Our target is 2-hydroxychromene-2-carboxylate isomerase from Streptomyces.

Here is its sequence: MKIRIWSDYVCPFCMLAEGPLEEAIEGLGIDVEIEWKPFELRPHPHPTLRPEDEYLPAIWQRAVYPMARRMGVDITLPTVSPQPYTRLAFEGYQYAAEQGRGTEYTARMFRAFFQEDQDLGQPDVLVRLAEEIGLNGQALRKALDDGTYSAAHQDALREAAAHRIQSVPTLLVGDTRIEGVPSVPRLRKAILDAHAAREEEAAIHGAACSVDGGC

And here is the minibinder we start from: DDFETPLEMASAIFFLPGPVLAAAAGAKTAEEKFRAALRYLREQGNTRYARRLERMIRFFYEN

Folding the sequences together gives this model.
């Protein structure tokens, strides 16, 4: 089964969602694939934010740092200013996902931004980070330069709109929608319910269509 | 239990998208930006997002 999570690489709560996702899946005995879906909080030409202005430090002091401390996650407000547009990083995700490395790429982007203060808006940075996880850096550089994944990324953004995603992180587990950083118990329940529903649907369709497809 | 606290609700709302935040371009403080965003969301008829944002503003700025 699949879990879809809409996220942006400049969203600290999206990074905080990684731990609960991994923990909720562990030990369930269900084959679960995580699909990281793009949502650009600040799409060009909307201005991006500056960490030296009041807005980001206020949010980090009031919510991000308290939640991260409770969860034991090392995260820091990056000093990169202005914060990057994330379109190119998401085009790199399309390449990474095609190579079966979408989740590893996503984790590397979050660490680079929130733990290593790296500018994810720079093609040279993206290429180096991709090489660090075993992707072909020259292929990614050419793809970014040529816009190879631009259309695929725009299609993925239209999917977010079709699901009426208005904030990140937002998860879809079967028919269950979870907004914000999820708890492990709620995720586990949603996974088990979605798995049970899939098993019941498969049994019904198999019985109804067993002979000649005459449903 | 997982979405009951103000911090957990904030994790869904606090990072305003660019179009919503653009409506607050004249505001300087985070509180002023949230209040301008709330007005914008109400004008757009986005009552679900507006209701959640209002609860967060009350928790963090009004007590």
């Amino acid at each position: 089964m699949k879990i879809r999570i809409w996220s942006d690489y400049v969203c600290p709560f999206c990074m905080l969602a990684e731990g609960p996702l991994e923990e909720a899946i562990e030990g369930l005995g269900i084959d679960v694939e995580i699909e990281w879906k793009p949502f650009e909080l600040r799409p060009h030409p909307h201005p991006t934010l500056r960490p030296e202005d009041e807005y980001l430090p206020a949010i980090w002091q009031r919510a991000v740092y308290p939640m991260a401390r409770r969860m034991g996650v090392d995260i820091t407000l990056p000093t990169v200013s202005p914060q990057p547009y994330t379109r190119l990083a998401f085009e790199g995700y399309q390449y990474a996902a095609e190579q079966g490395r979408g989740t590893e790429y996503t984790a590397r982007m979050f660490r680079a931004f929130f733990q290593e203060d790296q500018d994810l808006g720079q093609p040279d940075v993206l290429v180096r980070l991709a090489e660090e996880i075993g992707l072909n850096g020259q292929a990614l550089r050419k793809a970014l330069d040529d816009g190879t994944y631009s259309a695929a990324h725009q299609d993925a953004l239209r999917e977010a709109a079709a699901h009426r995603i208005q904030s990140v992180p937002t998860l879809l587990v079967g028919d269950t929608r979870i907004e914000g950083v999820p708890s492990v118990p709620r995720l586990r329940k949603a996974i088990l319910d979605a798995h049970a529903a899939r098993e019941e649907e498969a049994a019904i369709h198999g019985a109804a269509c067993s002979v000649d497809g005459g449903c | 239990d997982d979405f009951e606290t103000p911090l957990e609700m904030a994790s869904a709302i606090f990072f305003l998208p660019g179009p919503v935040l653009a409506a607050a371009a004249g505001a300087k403080t985070a509180e002023e930006k949230f209040r301008a965003a709330l007005r914008y969301l109400r004008e757009q008829g986005n009552t679900r997002y507006a209701r959640r944002l209002e609860r967060m503003i009350r928790f963090f700025y009004e007590n």

Every structure and binding effect we discuss is computed, and none has been measured.

## Design 1: positions 16 and 29

We begin with two swaps in the binder, Leu16 to Glu and Thr29 to Ser. If we introduce them, the predicted verdict for binding is impairment.

Leu16 sits in a loop, rests against the target's Tyr55, and hydrogen-bonds through its backbone to that tyrosine and to target Arg42. Glutamate keeps only the bond to Arg42, and nearby binder Phe14 also loses its bond to Tyr55. Loop position 29 just grazes target Glu54 either way, so the likelier problem is a charge beside the tyrosine ring. The starting design remains our baseline.

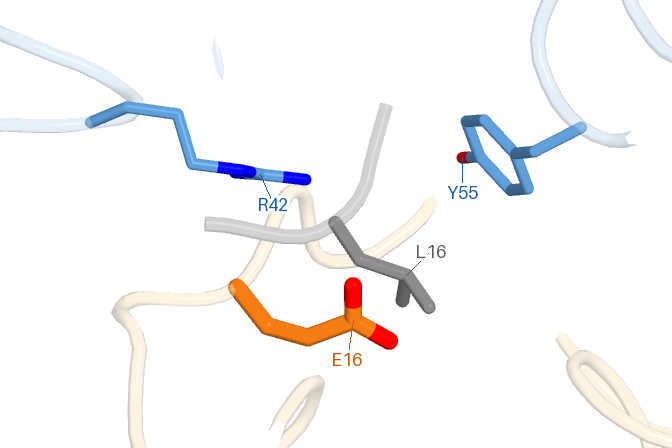
Leu16 to Glu beside target Arg42 and Tyr55, with the old side chain in gray, the new one in orange and target residues in blue. Each close-up shows one of several predicted models, with close polar atoms joined by dashes; the text counts only contacts that most of the models share.

## Design 2: positions 15 and 37

For the variant with Phe15 to Asp and Ala37 to Gly, predicted affinity falls far below the baseline.

The binder's Phe15 reaches from its loop into a greasy patch of target Pro12, Leu41, Leu56 and Ile59. Burying a carboxylate there is probably costly. Ala37 has no lasting contact with the target, but glycine could loosen the binder's third helix. The variant cannot be placed reliably, so both explanations are inferences, and we keep neither swap.

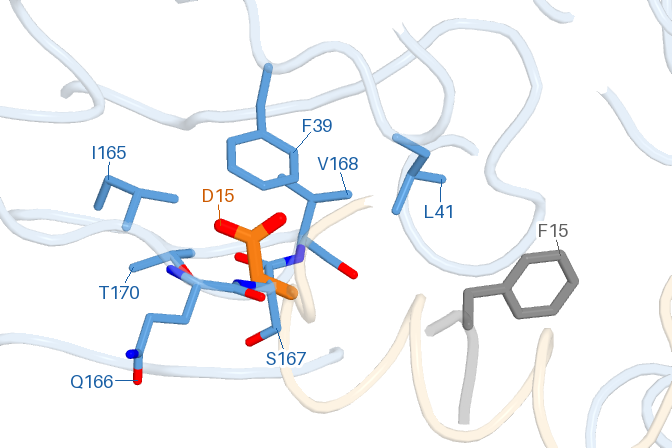
Phe15 to Asp, laid onto the earlier design's pose, near target Phe39, Leu41, Gln166, Ser167 and Val168.

## Design 3: positions 19 and 46

The swaps are Pro19 to Asp and Asn46 to Asp, and the computed call is weakened binding relative to the baseline.

Pro19, early in the binder's second helix, leans on target His46, which aspartate hardly reaches. In its loop, the new Asp46 gains a hydrogen bond to target Gln166, but binder Tyr49 stops packing there, and binder Leu16 loses its backbone bond to target Tyr55. Apparently the new bond does not cover those losses. The baseline stays.

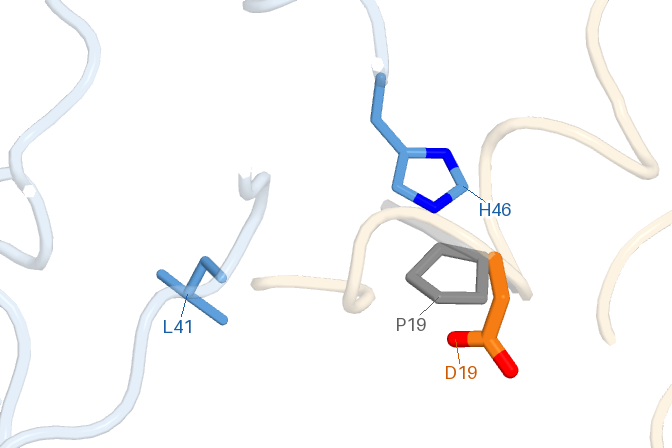
Pro19 to Asp, with target Leu41 and His46.

## Design 4: positions 7 and 52

In terms of binding the target, Leu7 to Asp with Arg52 to Gln is expected to make the binder superior to the baseline.

Leu7, in the first helix, lies against target Ala63, Pro66 and Met67. Aspartate keeps the Met67 contact and adds a salt bridge to target Arg70. In the fourth helix, Gln52 replaces a salt bridge to target Glu179 with a hydrogen bond. Meanwhile, binder Phe3 settles against Glu179, and binder Glu4 pairs with target Arg186. Matching acids to these arginines plausibly helps, though we cannot credit either swap alone. We carry both forward.

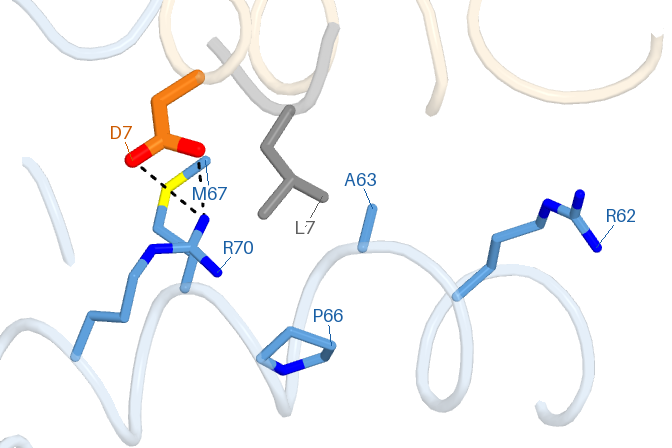
Leu7 to Asp, with target Ala63, Pro66, Met67 and Arg70.

## Design 5: positions 7 and 60

Now take Asp7 to Pro and Phe60 to Leu. This variant's modelled grip on the target is far looser than before.

No dependable bound arrangement emerges, so we reason from what is removed. Proline cannot form the salt bridge to target Arg70 and may distort the first helix. Phe60, in the fourth helix, bonds to target Arg62 through its backbone, which leucine could in principle also do. That points tentatively to the proline. We drop both.

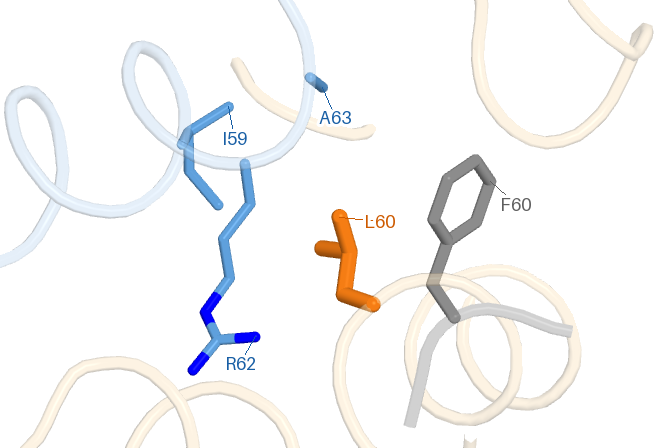
Phe60 to Leu, with target Ile59, Arg62 and Ala63.

## Design 6: positions 4 and 7

If we introduce Glu4 to Asp and Asp7 to Tyr, the prediction is a large impairment of binding.

Tyrosine spreads across target Ala63, Pro66, Met67 and Arg70, but gives up the salt bridge. In the binder's opening loop, the shorter Asp4 hydrogen-bonds to target Ser183 instead of pairing with Arg186, and binder Glu8 loses its bridge to that arginine too. Extra packing seems a poor substitute for these charge pairs, and the baseline stands.

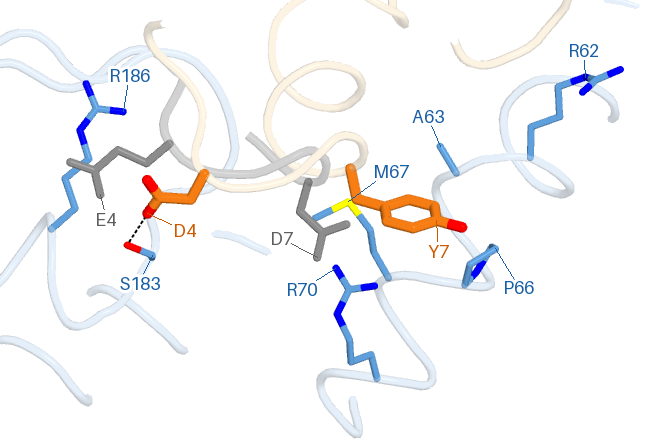
Asp7 to Tyr and Glu4 to Asp, with target residues including Met67, Arg70, Ser183 and Arg186.

## Design 7: positions 56 and 62

For the variant with Met56 to Phe and Glu62 to Asp, computed affinity rises relative to the baseline.

Neither position holds a contact with the target, before or after. Elsewhere, contacts are actually lost, including the backbone bond from binder Ala12 to target Ser167, so the interface does not explain this result. Perhaps Phe56 in the fourth helix, or Asp62 in the tail, steadies the binder's own fold. Both join the baseline.

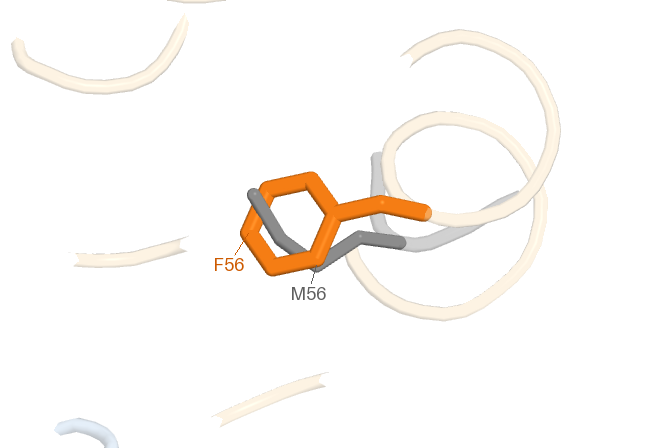
Met56 to Phe, with no target residue close enough to be drawn.

## Design 8: positions 11 and 34

Here the swaps are Ser11 to Phe and Phe34 to Lys, and the prediction is greatly weakened binding.

Ser11 tucks in from the first helix against target Phe13, Gly180 and Val181, hydrogen-bonding to the valine's backbone. A phenyl ring lacks that hydroxyl and probably lacks the room. Phe34 only brushes target Tyr55 in this baseline, but lysine might upset the packing of the binder's third helix. With no trustworthy placement for the variant, we cannot tell which matters more. Neither is kept.

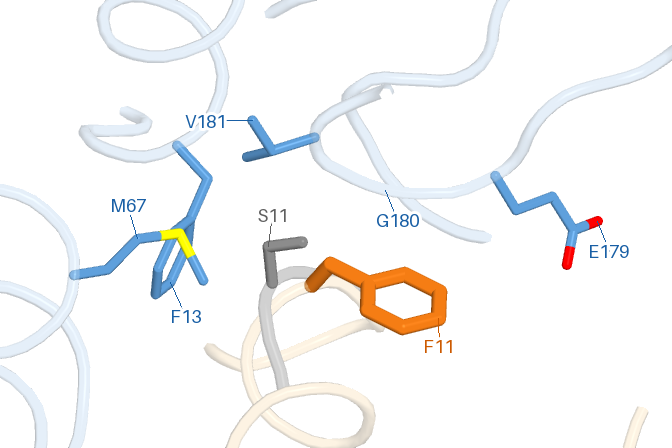
Ser11 to Phe, with target Phe13, Met67, Gly180 and Val181.

## Design 9: positions 13 and 15

Ile13 to Leu together with Phe15 to Met makes the binder superior to the baseline in predicted binding.

Met15 retains the loop's contacts with target Pro12, Phe13, Leu56 and Ile59, while letting go of Cys11 and Leu41. Recall the aspartate we saw here: the patch appears to want a hydrophobic side chain, and a flexible one may fit more comfortably than a ring. Position 13, in the first helix, stays off the target but could contribute indirectly. We take both into the baseline.

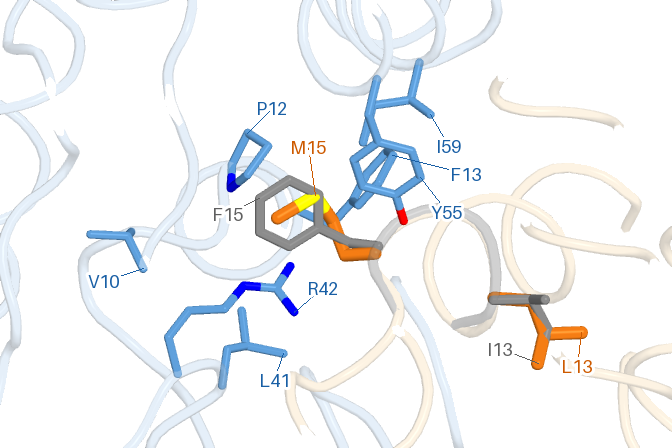
Phe15 to Met and Ile13 to Leu, with target residues including Pro12, Phe13, Leu41 and Ile59.

## Design 10: positions 21 and 34

With Leu21 to Phe and Phe34 to Trp, the predicted grip is much looser than before.

Position 21, in the second helix, still meets target Leu49 and Tyr55, and position 34, in the third, still meets Tyr55. The visible loss is between binder Met15 and target Pro12, which hardly explains so large a drop. Larger rings may crowd the tyrosine and shift the binder. We leave both out.

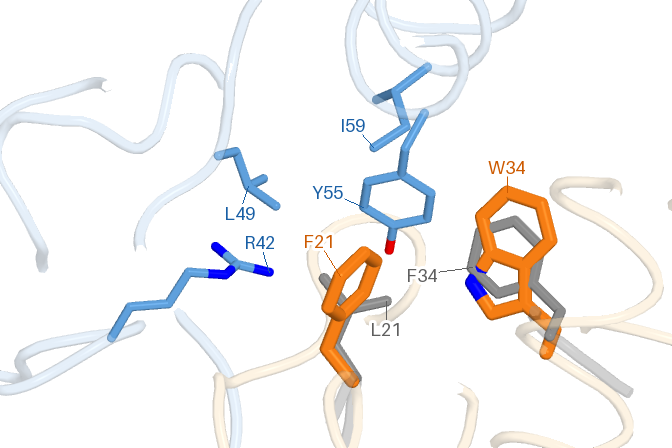
Leu21 to Phe and Phe34 to Trp, with target Arg42, Leu49, Tyr55 and Ile59.

## Design 11: positions 22 and 61

If we bring in Ala22 to Lys and Tyr61 to Arg, the computed verdict is impaired binding.

Both lie at the rim of the interface. Position 22, in the second helix, skims target His46 with either side chain. Tyr61, in the fourth, has a faint contact with target Arg62 that arginine gives up. Like charges may repel, but these small changes offer no firm explanation. The baseline is unchanged.

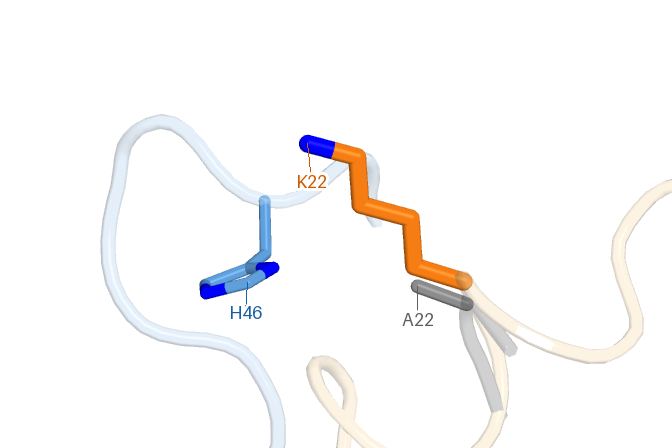
Ala22 to Lys, with target His46.

## Design 12: positions 12 and 61

For the variant with Ala12 to Gly and Tyr61 to Thr, expected affinity falls steeply.

Gly12 exchanges alanine's packing against target Glu179 for a backbone bond to target Ser167, while binder Met15 comes away from target Leu56. Glycine may make the first helix too flexible. Thr61, like the arginine before it, loses the light touch on target Arg62, so tyrosine could matter more than its contacts suggest. We keep neither swap.

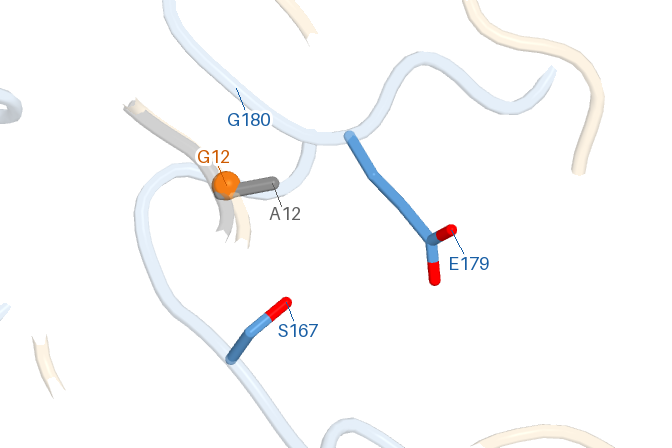
Ala12 to Gly, with target Ser167, Glu179 and Gly180.

## Design 13: positions 52 and 60

The swaps are Gln52 to Asn and Phe60 to Tyr, and the computed call is essentially unchanged binding.

Both are in the fourth helix. The shorter Asn52 loses the hydrogen bond to target Glu179. Tyr60 keeps the backbone bond to target Arg62 but no longer packs against it. These positions seem to tolerate close relatives, unless opposing effects cancel. We stay with the baseline.

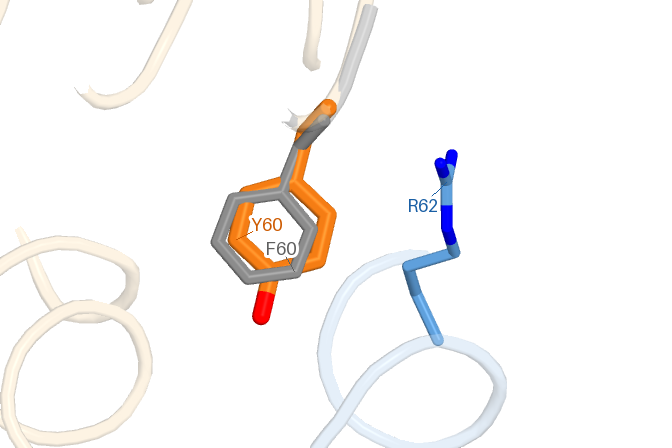
Phe60 to Tyr, with target Arg62.

## Design 14: positions 28 and 33

Lys28 to His with Lys33 to Ile is predicted to make a far inferior binder to the baseline.

Loop position 28 still grazes target Glu54, and position 33, in the third helix, still lies on target Tyr55. The changes appear elsewhere: binder Leu16 loses its bond to Tyr55, binder Met15 trades target Leu56 for Cys11, and binder Glu8 leaves target Pro182. Possibly the branched isoleucine seats differently on the ring and nudges the whole binder. Both swaps are set aside.

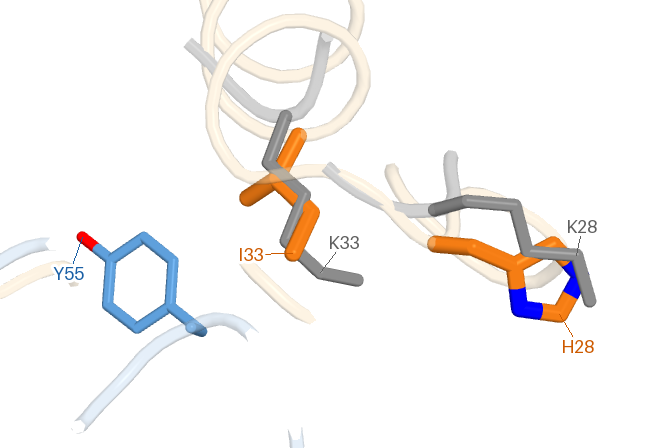
Lys33 to Ile and Lys28 to His, with target Tyr55.

## Design 15: positions 10 and 49

With Ala10 to Pro and Tyr49 to Met, the modelled grip loosens greatly.

Met49, in the fourth helix, rests on target Gln166 as tyrosine does. Pro10 loses alanine's slight contacts with target Phe13 and Met67, and puts a helix breaker inside the first helix. That could explain why binder Phe3 parts from target Glu179, and binder Glu4 from target Arg186. We retain the baseline.

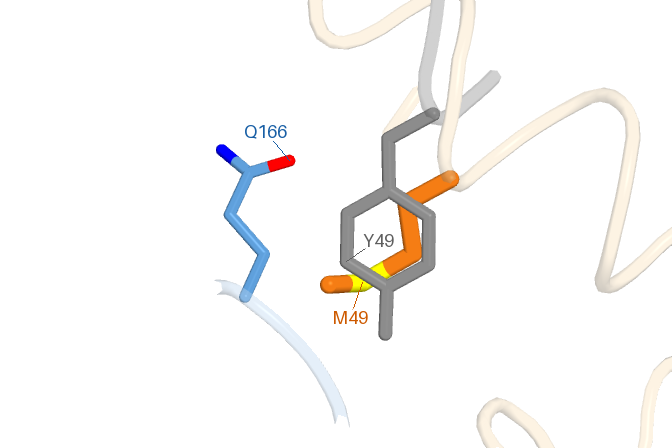
Tyr49 to Met, with target Gln166.

## Design 16: positions 8 and 60

As for Glu8 to Tyr and Phe60 to Glu, predicted binding suffers badly.

Glu8, in the first helix, lies against target Pro182 and forms a salt bridge with target Arg186, which tyrosine cannot supply. Glu60 might look like a partner for target Arg62, but it removes the ring packed against that residue. The variant's position on the target is too uncertain for us to read new contacts. Neither swap goes forward.

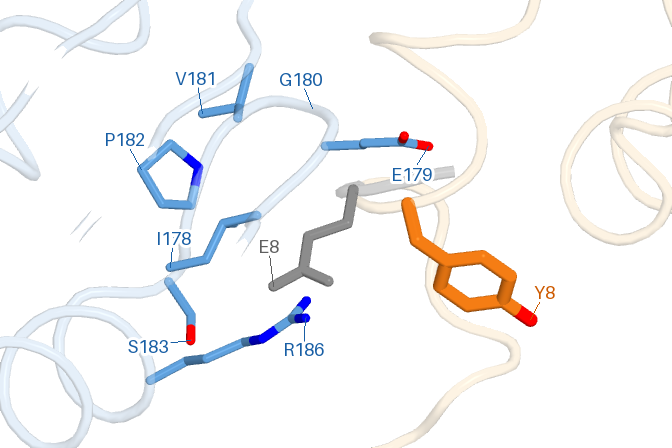
Glu8 to Tyr, with target residues including Glu179, Pro182, Ser183 and Arg186.

## What the target wants

The best design overall is design 9: DDFETPDEMASALFMLPGPVLAAAAGAKTAEEKFRAALRYLREQGNTRYARQLERFIRFFYDN

It carries Leu7 to Asp, Ile13 to Leu, Phe15 to Met, Arg52 to Gln, Met56 to Phe and Glu62 to Asp. It is predicted to bind far better than the start, with a confidently modelled interface.

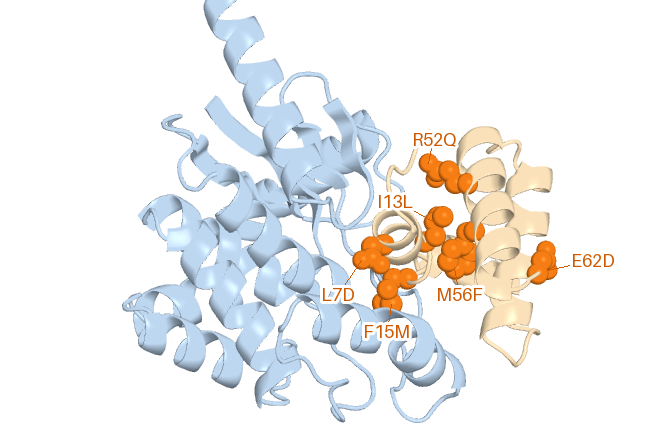
The whole final complex, with the target in pale blue, the binder in pale orange and the side chains that differ from the start as orange spheres.

So what do we take away? Our swaps all come in pairs, so lessons about single positions are inferences. The predictions favor acids on the binder facing the target's arginines: Asp7 for Arg70, and Glu4 and Glu8 for Arg186. They favor a small hydrogen-bonding serine at binder position 11, against target Val181, and a hydrophobic residue such as methionine at 15, among target Pro12, Phe13, Leu56 and Ile59.

Around target Tyr55, they favor keeping the binder's Leu16, Leu21, Lys33 and Phe34. Near target Arg62 they lean toward aromatic residues at binder positions 60 and 61, while a neutral amide seems enough at 52.

They disfavor charge at binder positions 15 and 16, extra bulk at 11, 21 and 34, new prolines or glycines in the first helix, and trading the acids near the binder's amino terminus for aromatic rings.